Side-chain swaps in an antibody against a Streptomyces kinase

The surface this antibody Fv covers is made of beta strands and adjoining loops, where tryptophan, phenylalanine and tyrosine rings lie among polar groups and two glutamates. It belongs to a serine/threonine protein kinase from an unclassified Streptomyces, possibly just one domain of it.

Target sequence: MRLRRPASTAAAAVAIAAATALAASPAHAAEQWITFSYESPSGGWGYSTVTTGTSLKQLTCDQGTPDGLRTVSHLTMPNGNVHTLHASQGSGKCIDGSYSPMRGTYTLRVCLRNGAYGTDRHCDQNTFQY

Starting antibody: VH: QVQLQESGPGLVAPSQSLSITCTVSGFSLTRYVINWVRQPPGKGLEWLGMITGQGSTYYNSALKSRLSISKDNSKSQVFLKMNSLHTDDTARYYCARGTFMGLDYWGQGTTLTVSS VL: DIVLTQSPASLSASVGETVTITCRASGNINNNLAWYQQKQGKSPQLLVYYASKLADGVPSRFSGSGSGTQYSLKINSLQPDDFGSYYCQHRFRIPITFGGGTKLEIK

Folding the sequences together gives this model.
């Protein structure tokens, strides 16, 4: 008669295992894209990468000869939202952002800019599918 | 004025590890990307990986489990390590500077032979 | 991964001729393509970037073209110094890859 020890303890362990199984959904292999700006007359340039995974990482880096310009990247998401990052701490410095990944078409544009409110110059862009 | 120079062991036995040093001058490693490329005898170029100015690394997916790239900015040196060598890893190994244009300056390369 | 297929694998041409080497990508690379020249026993040298822009010091008889998945390097009026191997390379996504190369022999 009994005792009801057997099923209730196993049921609790099964519930924990079921939650763990849901959390173990297969992750996709990371994919990565890169875009460069053109060079300014003073020899500055920049780049941005997009890396997929459990989150989507946008990295933007200022590079080349220090020229007083910042690197600005614009990531257009498949839903039309745009994420803008400013690498403004000098040549060799980077900034990142992280977002929920989604499947579809992305556009990554990388420019140089004088100050936060200046005009984008020396831009290039790439369109890619994820 | 921009220069890159590779140095390595020359001859290594299978299953051992490769370590090659790229010494640079005329530019700062914090402002440029360094790429590693190899070329087997009589064959084409194969990209191995790169290290950015901030130290982020990216690798050839087929070799990623065996590769490690690091650098010492103060010594102007970039390091390539490859584990578990095969005879197929016999090649000339180059480091090259990466910019918005591509690989604009290359070292002369250093030859690695993997044989018993 | 994006695979770059170059053709022809080799070719011979006379001084003064015009040749075209092609590079086909297995997926769209949005003009993120470079061309390199490698003379025998030397390191590669950058010729073209962004599919069509000449690197500094490259003679204007070299030109690059193409878009999407199809790209070409054209060499007008071949000179004796143009003999060697030519490689395309993309930098659109990781891993970065090279084409298999084209060997150009000058008679």
């Amino acid at each position: 008669m009994r005792l009801r020890r057997p099923a209730s303890t196993a049921a609790a362990a099964v519930a924990i295992a079921a939650a763990t199984a849901l959390a173990a959904s297969p992750a996709h292999a990371a994919e990565q894209w890169i875009t460069f700006s053109y060079e300014s007359p003073s020899g500055g340039w920049g780049y941005s990468t997009v890396t997929t995974g459990t989150s989507l990482k946008q990295l933007t880096c200022d590079q080349g000869t220090p020229d007083g310009l910042r690197t600005v990247s614009h990531l257009t998401m498949p839903n039309g939202n745009v994420h803008t990052l400013h690498a403004s701490q000098g040549s060799g410095k980077c900034i990142d952002g992280s977002y929920s990944p989604m499947r579809g078409t992305y556009t990554l544009r990388v420019c140089l800019r004088n100050g936060a409110y200046g005009t984008d110059r020396h831009c290039d862009q790439n369109t890619f599918q994820y | 004025q921009v220069q890159l120079q590779e140095s390595g062991p020359g001859l290594v036995a299978p299953s051992q590890s490769l370590s090659i040093t790229c010494t640079v001058s005329g530019f700062s490693l914090t402002r440029y990307v360094i790429n590693w490329v190899r070329q087997p005898p009589g064959k084409g170029l194969e990209w191995l990986g790169m290290i950015t100015g901030q130290g982020s690394t990216y690798y050839n997916s087929a070799l990623k489990s065996r590769l490690s790239i690091s650098k010492d900015n103060s010594k102007s040196q970039v390091f390539l390590k490859m584990n578990s060598l095969h005879t197929d890893d016999t090649a000339r190994y180059y480091c090259a500077r990466g910019t918005f244009m591509g690989l604009d300056y290359w070292g002369q390369g250093t030859t690695l032979t993997v044989s018993s | 991964d994006i695979v770059l297929t170059q053709s022809p694998a080799s070719l011979s041409a006379s001084v003064g001729e015009t040749v075209t080497i092609t590079c086909r990508a297995s997926g769209n690379i949005n003009n993120n393509l470079a061309w390199y020249q490698q003379k025998q026993g030397k390191s590669p040298q950058l010729l073209v970037y962004y599919a069509s822009k000449l690197a500094d010091g490259v003679p204007s008889r070299f030109s690059g073209s193409g878009s999407g998945t199809q790209y070409s390097l054209k060499i007008n009026s071949l000179q004796p110094d143009d003999f060697g191997s030519y490689y395309c390379q993309h930098r659109f996504r990781i891993p970065i890859t090279f084409g298999g190369g084209t060997k150009l022999e000058i008679k």

The structures here are computed, and the effect of every swap is inferred from a model's assessment of the interface, with nothing measured. Antibody residues are marked VH or VL and numbered sequentially along each chain; unmarked residues are the target's. Each mutant is built from and compared with the current lead, initially the starting antibody.

What does VL Arg91→Val + VL Arg93→Phe do? In CDR-L3, the first arginine rests on Phe36, while the second lies against Trp33 and forms a salt bridge with Glu31.

Prediction: The pair is predicted to impair binding severely and is dropped. The antibody cannot be placed reliably, so its new contacts are unknown. Losing two positive charges, one paired with a glutamate, is a plausible cause, but neither swap can be singled out.

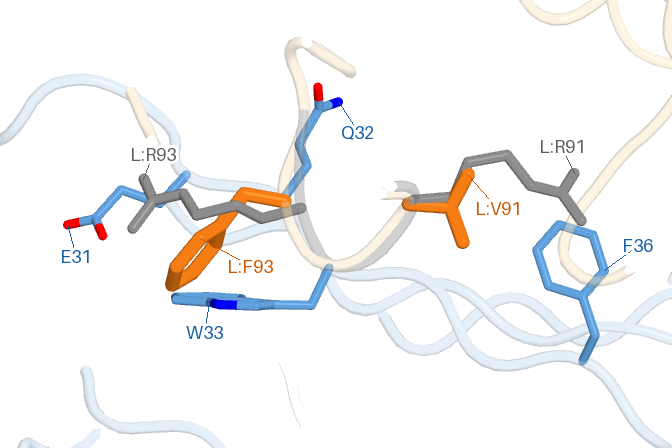
VL Arg91→Val + VL Arg93→Phe is laid onto the earlier design's pose, with old side chains gray, new ones orange, and target Glu31, Gln32, Trp33 and Phe36 blue. The close-ups each come from a single predicted structure, whose polar contacts are dashed; the text counts only contacts that most of the models share.

How does VH Phe100→Glu + VL Asn30→Thr fare? The CDR-H3 phenylalanine leans on Glu39 and Trp45, and the CDR-L1 asparagine hydrogen-bonds to the Thr127 backbone.

Prediction: This mutant is predicted to impair binding greatly, so the current lead stays. No dependable arrangement of the complex emerges. An acid beside Glu39 may be repelled, although the threonine could also contribute.

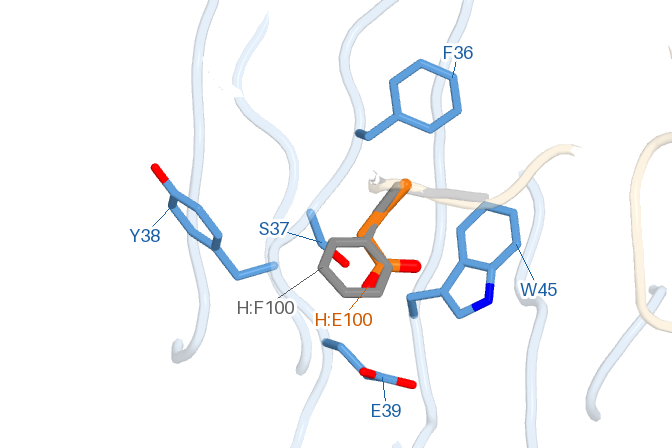
VH Phe100→Glu is shown with target Phe36, Glu39 and Trp45.

What about VH Gly98→Asn + VL Ile94→Leu? The CDR-H3 glycine only grazes Trp45. The CDR-L3 isoleucine sits against Gln32, and their backbones share a hydrogen bond.

Prediction: The swaps are predicted to impair binding sharply and are set aside. Leucine keeps both Gln32 contacts, asparagine brushes Phe36 and Trp45, and VL Asn30 gains a hydrogen bond to Asn126. These contacts do not explain the decline.

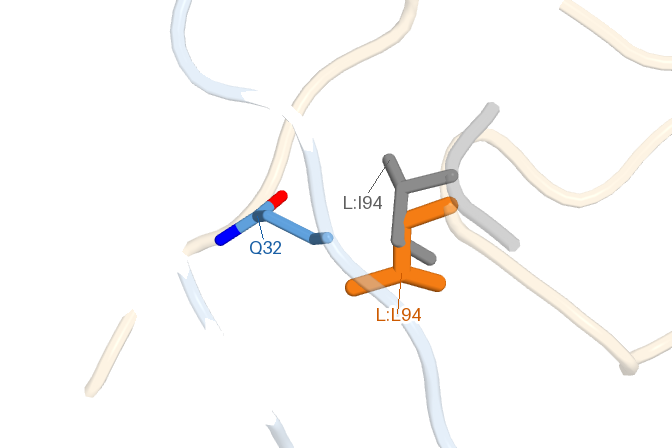
VL Ile94→Leu appears beside target Gln32.

What follows from VL Phe92→Asn? This CDR-L3 ring nestles against Trp33, Asn126 and Phe128, while its main chain hydrogen-bonds to that of Ile34.

Prediction: Asparagine is predicted to impair binding, and phenylalanine stays. The Ile34 bond survives and one forms to Asn126, but packing on the two aromatic rings disappears, as does the bond from VL Asn30 to Thr127. The new polar contact probably fails to repay the lost packing.

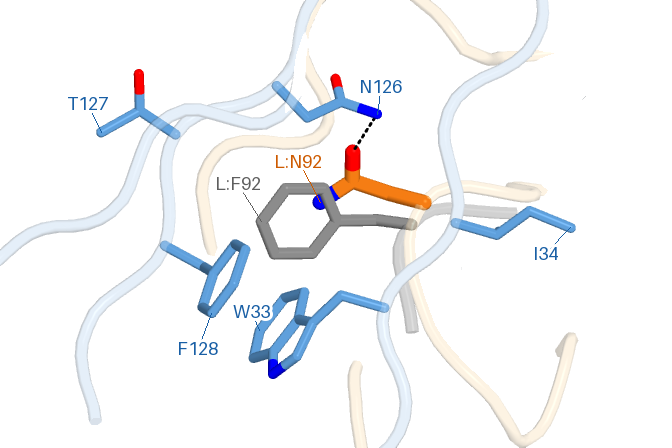
VL Phe92→Asn is drawn among target Trp33, Ile34, Asn126 and Phe128.

How does VH Gly98→Leu + VL Phe92→Ser compare? The glycine scarcely reaches Trp45, whereas the phenylalanine engages Trp33, Ile34, Asn126 and Phe128.

Prediction: Together they are predicted to impair binding, and neither is kept. Leucine meets Phe36, serine makes only glancing contacts, and the antibody shifts, gaining contacts with Tyr47 and Thr49 but losing hydrogen bonds to Gly64 and Thr127. Added bulk at one site, lost bulk at the other, or both may displace it.

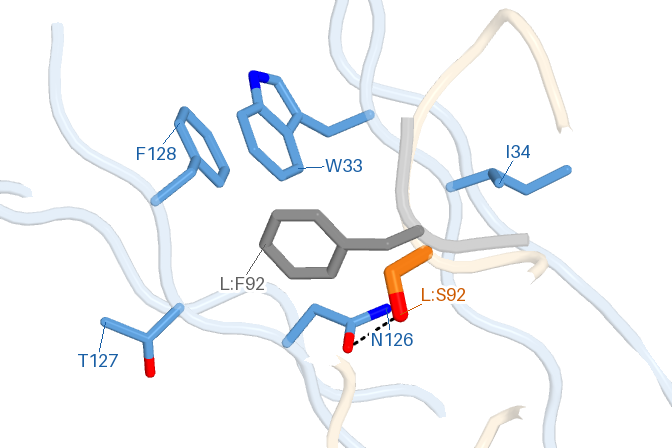
VL Phe92→Ser is shown near target Trp33, Ile34, Asn126 and Phe128.

What happens with VH Phe100→Pro? The phenylalanine lies against Glu39 and Trp45.

Prediction: Proline is predicted to improve binding and joins the current lead. It fits against Phe36, Ser37 and Trp45. VH Thr52 gains a hydrogen bond to Tyr47, while VH Thr99 leaves Trp45. Proline's compact ring often sits well on aromatic faces, and its restricted backbone may also steady CDR-H3.

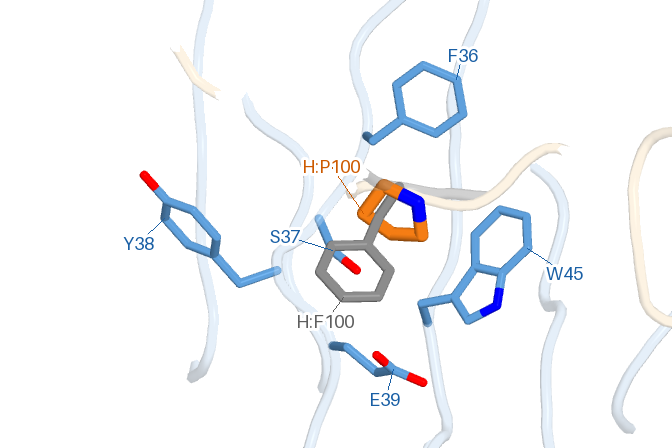
VH Phe100→Pro appears with target Phe36, Ser37, Glu39 and Trp45.

What does VL Phe92→Thr do? The outgoing ring contacts Trp33, Asn126 and Phe128, alongside the backbone bond to Ile34.

Prediction: Binding is predicted to stay about the same, so the current lead stands. Threonine holds the Ile34 bond and still presses on Asn126, while VL Asn30 trades the Thr127 backbone for that of Gln125. A ring thus seems dispensable in this setting, perhaps because branched threonine retains packing that asparagine and serine lack.

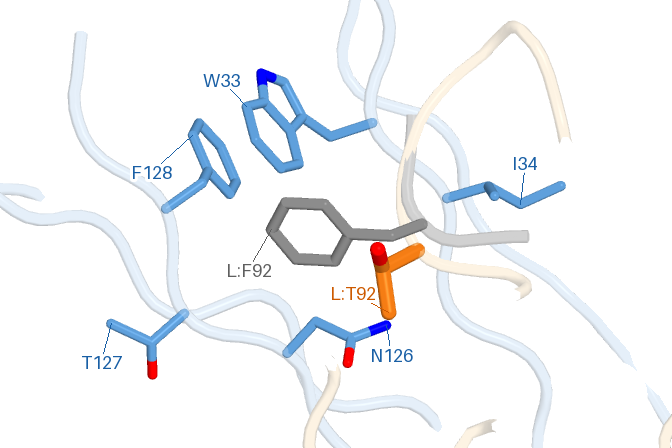
VL Phe92→Thr is drawn with target Trp33, Ile34, Asn126 and Phe128.

And VH Met101→Arg + VL Asn31→Lys? The CDR-H3 methionine just brushes Glu39, and the CDR-L1 asparagine has no consistent target partner.

Prediction: This combination is predicted to improve binding, and both swaps are carried forward. Arginine forms a salt bridge with Glu39, lysine finds no lasting contact, and VL Asn30 switches its hydrogen bond from Thr127 to Asn126. The charge pair is an appealing explanation, but neither swap is tested alone.

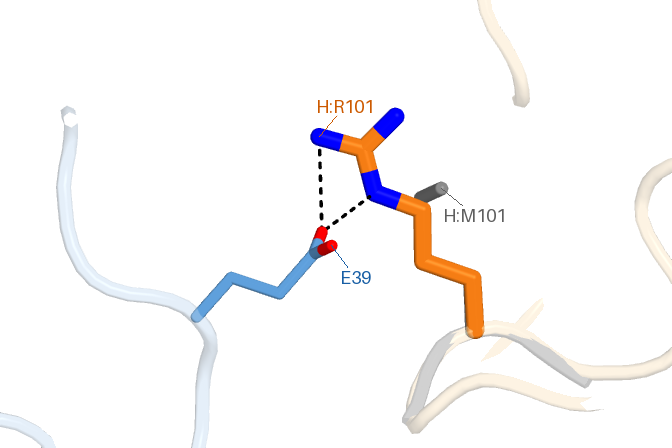
VH Met101→Arg is shown beside target Glu39.

How does VL Phe92→Glu + VL Arg93→Lys fare? Both original residues touch Trp33. The phenylalanine also meets Ile34, Asn126 and Phe128, and the arginine pairs with Glu31.

Prediction: The mutant is predicted to impair binding heavily and is discarded. Lysine preserves the salt bridge and Trp33 contact. Glutamate bonds to Ile34 and Asn126 but gives up both aromatic neighbours, and hydrogen bonds from VL Asn30 and VL Tyr50 are lost. Partly burying an acid beside those rings may be costly, though its effect is not isolated.

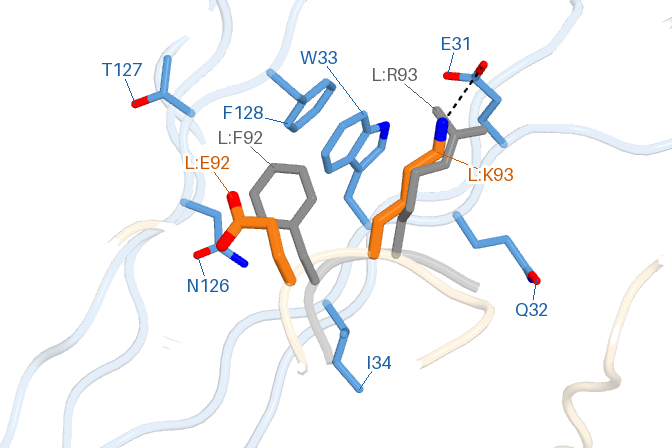
VL Phe92→Glu + VL Arg93→Lys appears with target Glu31, Trp33, Asn126 and Phe128.

What comes of VH Val33→Pro? This CDR-H1 valine makes only faint contact with Trp45 and Gln63.

Prediction: Little change in binding is expected, and valine stays. Proline settles onto Trp45, but VH Tyr32 lets go of Trp45 and Gln63, and VL Tyr50 loses its bond to Ser37. The gain and losses may cancel.

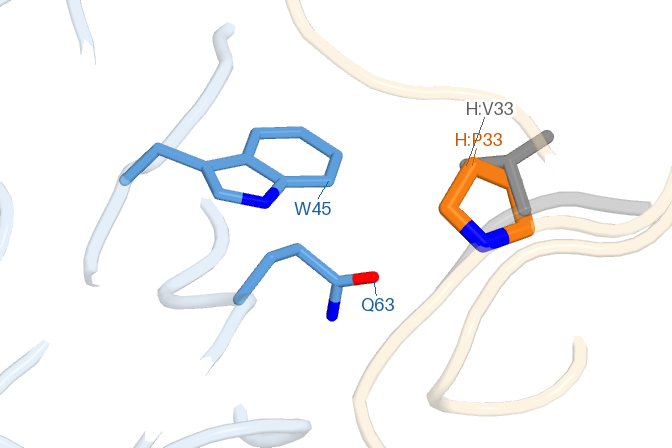
VH Val33→Pro is drawn near target Trp45 and Gln63.

What about VH Tyr32→Arg + VH Pro100→Val? The CDR-H1 tyrosine rests on Trp45 and Gly64 and hydrogen-bonds through its backbone to Gln63. The proline now touches Phe36, Glu39 and Trp45.

Prediction: These swaps are predicted to impair binding greatly, leaving the current lead in place. Arginine retains only Gly64 and valine only Trp45, while VH Thr52 loses its bond to Tyr47. Thinner coverage of the aromatic patch is a likely cause, to which either swap could contribute.

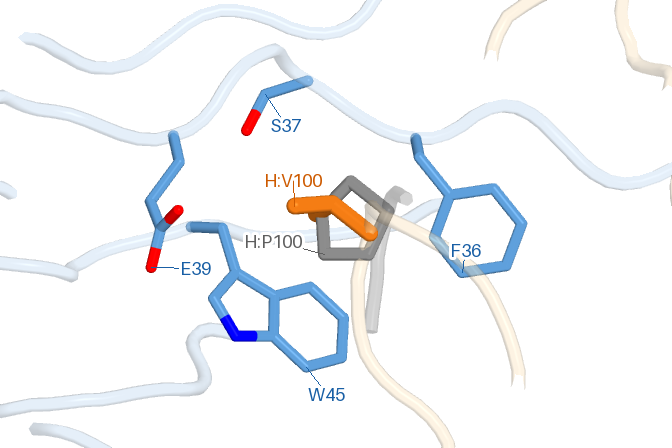
VH Pro100→Val is shown with target Phe36, Ser37, Glu39 and Trp45.

How does VH Tyr32→Glu + VL Phe92→Tyr compare? The original tyrosine contacts Trp45, Gln63 and Gly64; the phenylalanine contacts Trp33, Ile34, Asn126 and Phe128.

Prediction: Predicted binding is essentially level, and neither swap is adopted. Glutamate only skims the target, but VH Val33 takes up contact with Trp45. The new tyrosine loses Phe128, keeps the other partners and hydrogen-bonds to the Thr127 backbone. These replacement contacts may compensate for the missing ones.

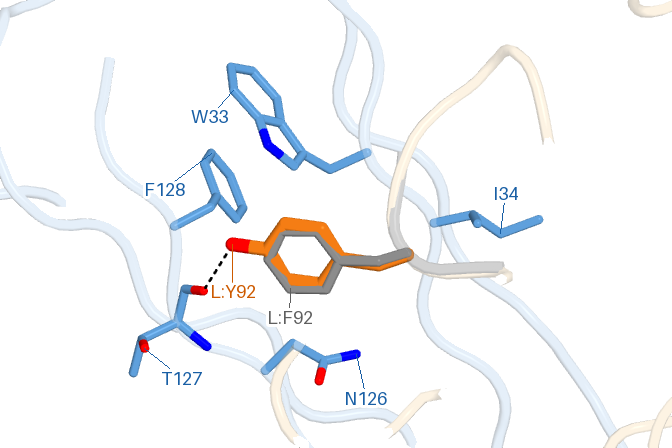
VL Phe92→Tyr appears among target Trp33, Ile34, Asn126, Thr127 and Phe128.

What does VL Tyr50→Leu + VL Arg93→His do? The CDR-L2 tyrosine lies on Tyr38 and bonds to the Ser37 backbone, while the arginine engages Glu31 and Trp33.

Prediction: The pair is predicted to leave binding much as it is, and is not retained. Leucine keeps only Tyr38. Histidine stays on Trp33 and replaces the Glu31 salt bridge with a hydrogen bond. Preserved packing and a polar partner for Glu31 may be enough.

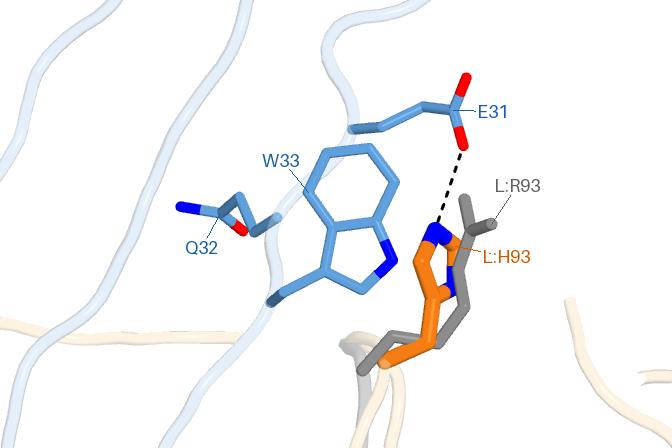
VL Arg93→His is drawn beside target Glu31, Gln32 and Trp33.

What happens with VL Arg93→Lys + VL Ile94→Leu? The arginine pairs with Glu31 and leans on Trp33, and the isoleucine holds Gln32 through packing and a backbone bond.

Prediction: The two are predicted to improve binding and enter the current lead. All those contacts persist, and lysine also packs against Glu31. VL Asn30 returns from Asn126 to Thr127, while VH Thr52 loses its Tyr47 bond. A closer fit is possible, but the contacts explain little. Each swap also occurs in a much poorer mutant, suggesting that its partner or context is responsible there.

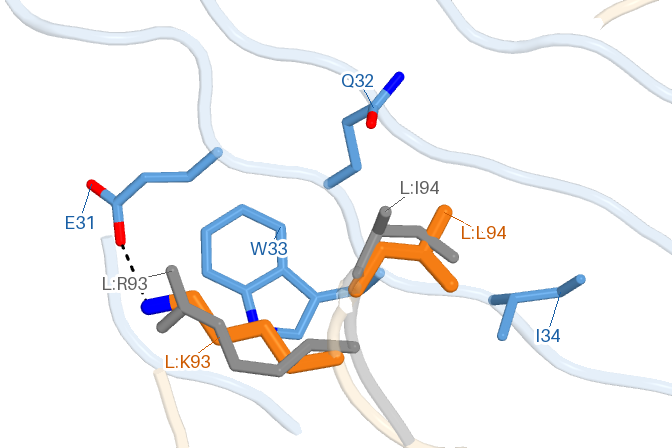
VL Arg93→Lys + VL Ile94→Leu is shown with target Glu31, Gln32, Trp33 and Ile34.

The best design overall carries VH Phe100→Pro + VH Met101→Arg + VL Asn31→Lys + VL Arg93→Lys + VL Ile94→Leu. Its interface is modelled with confidence, and it is predicted to bind far better than the starting antibody.

Final antibody: VH: QVQLQESGPGLVAPSQSLSITCTVSGFSLTRYVINWVRQPPGKGLEWLGMITGQGSTYYNSALKSRLSISKDNSKSQVFLKMNSLHTDDTARYYCARGTPRGLDYWGQGTTLTVSS VL: DIVLTQSPASLSASVGETVTITCRASGNINKNLAWYQQKQGKSPQLLVYYASKLADGVPSRFSGSGSGTQYSLKINSLQPDDFGSYYCQHRFKLPITFGGGTKLEIK

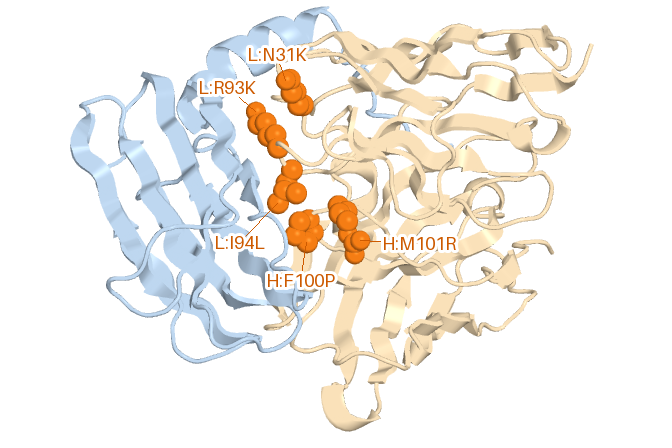
The whole final complex shows the target in pale blue and the antibody in pale orange, with side chains that differ from the start as orange spheres.

What does this target want from a binder? The predictions favor covering its aromatic rings and giving its glutamates positive partners. In CDR-H3, that means proline at VH 100 against Phe36 and Trp45, and arginine at VH 101 beside Glu39, the latter tested only with VL Lys31. In CDR-L3, they favor VL Lys93 on Glu31 and Trp33 together with VL Leu94, keeping VL Arg91 on Phe36 and the backbone bonds to Gln32 and Ile34. VL 92 appears to need some uncharged packing surface, from phenylalanine, threonine or possibly tyrosine. VH Arg31, VH Tyr32 and VL Tyr50 extend the interface, although both tyrosines can be replaced in certain pairs at little predicted cost.

The predictions disfavor asparagine at VL 92. On the weaker evidence of paired swaps, they also argue against serine or glutamate there, glutamate or valine at VH 100, arginine at VH 32, enlarging VH Gly98, and making both VL 91 and VL 93 hydrophobic.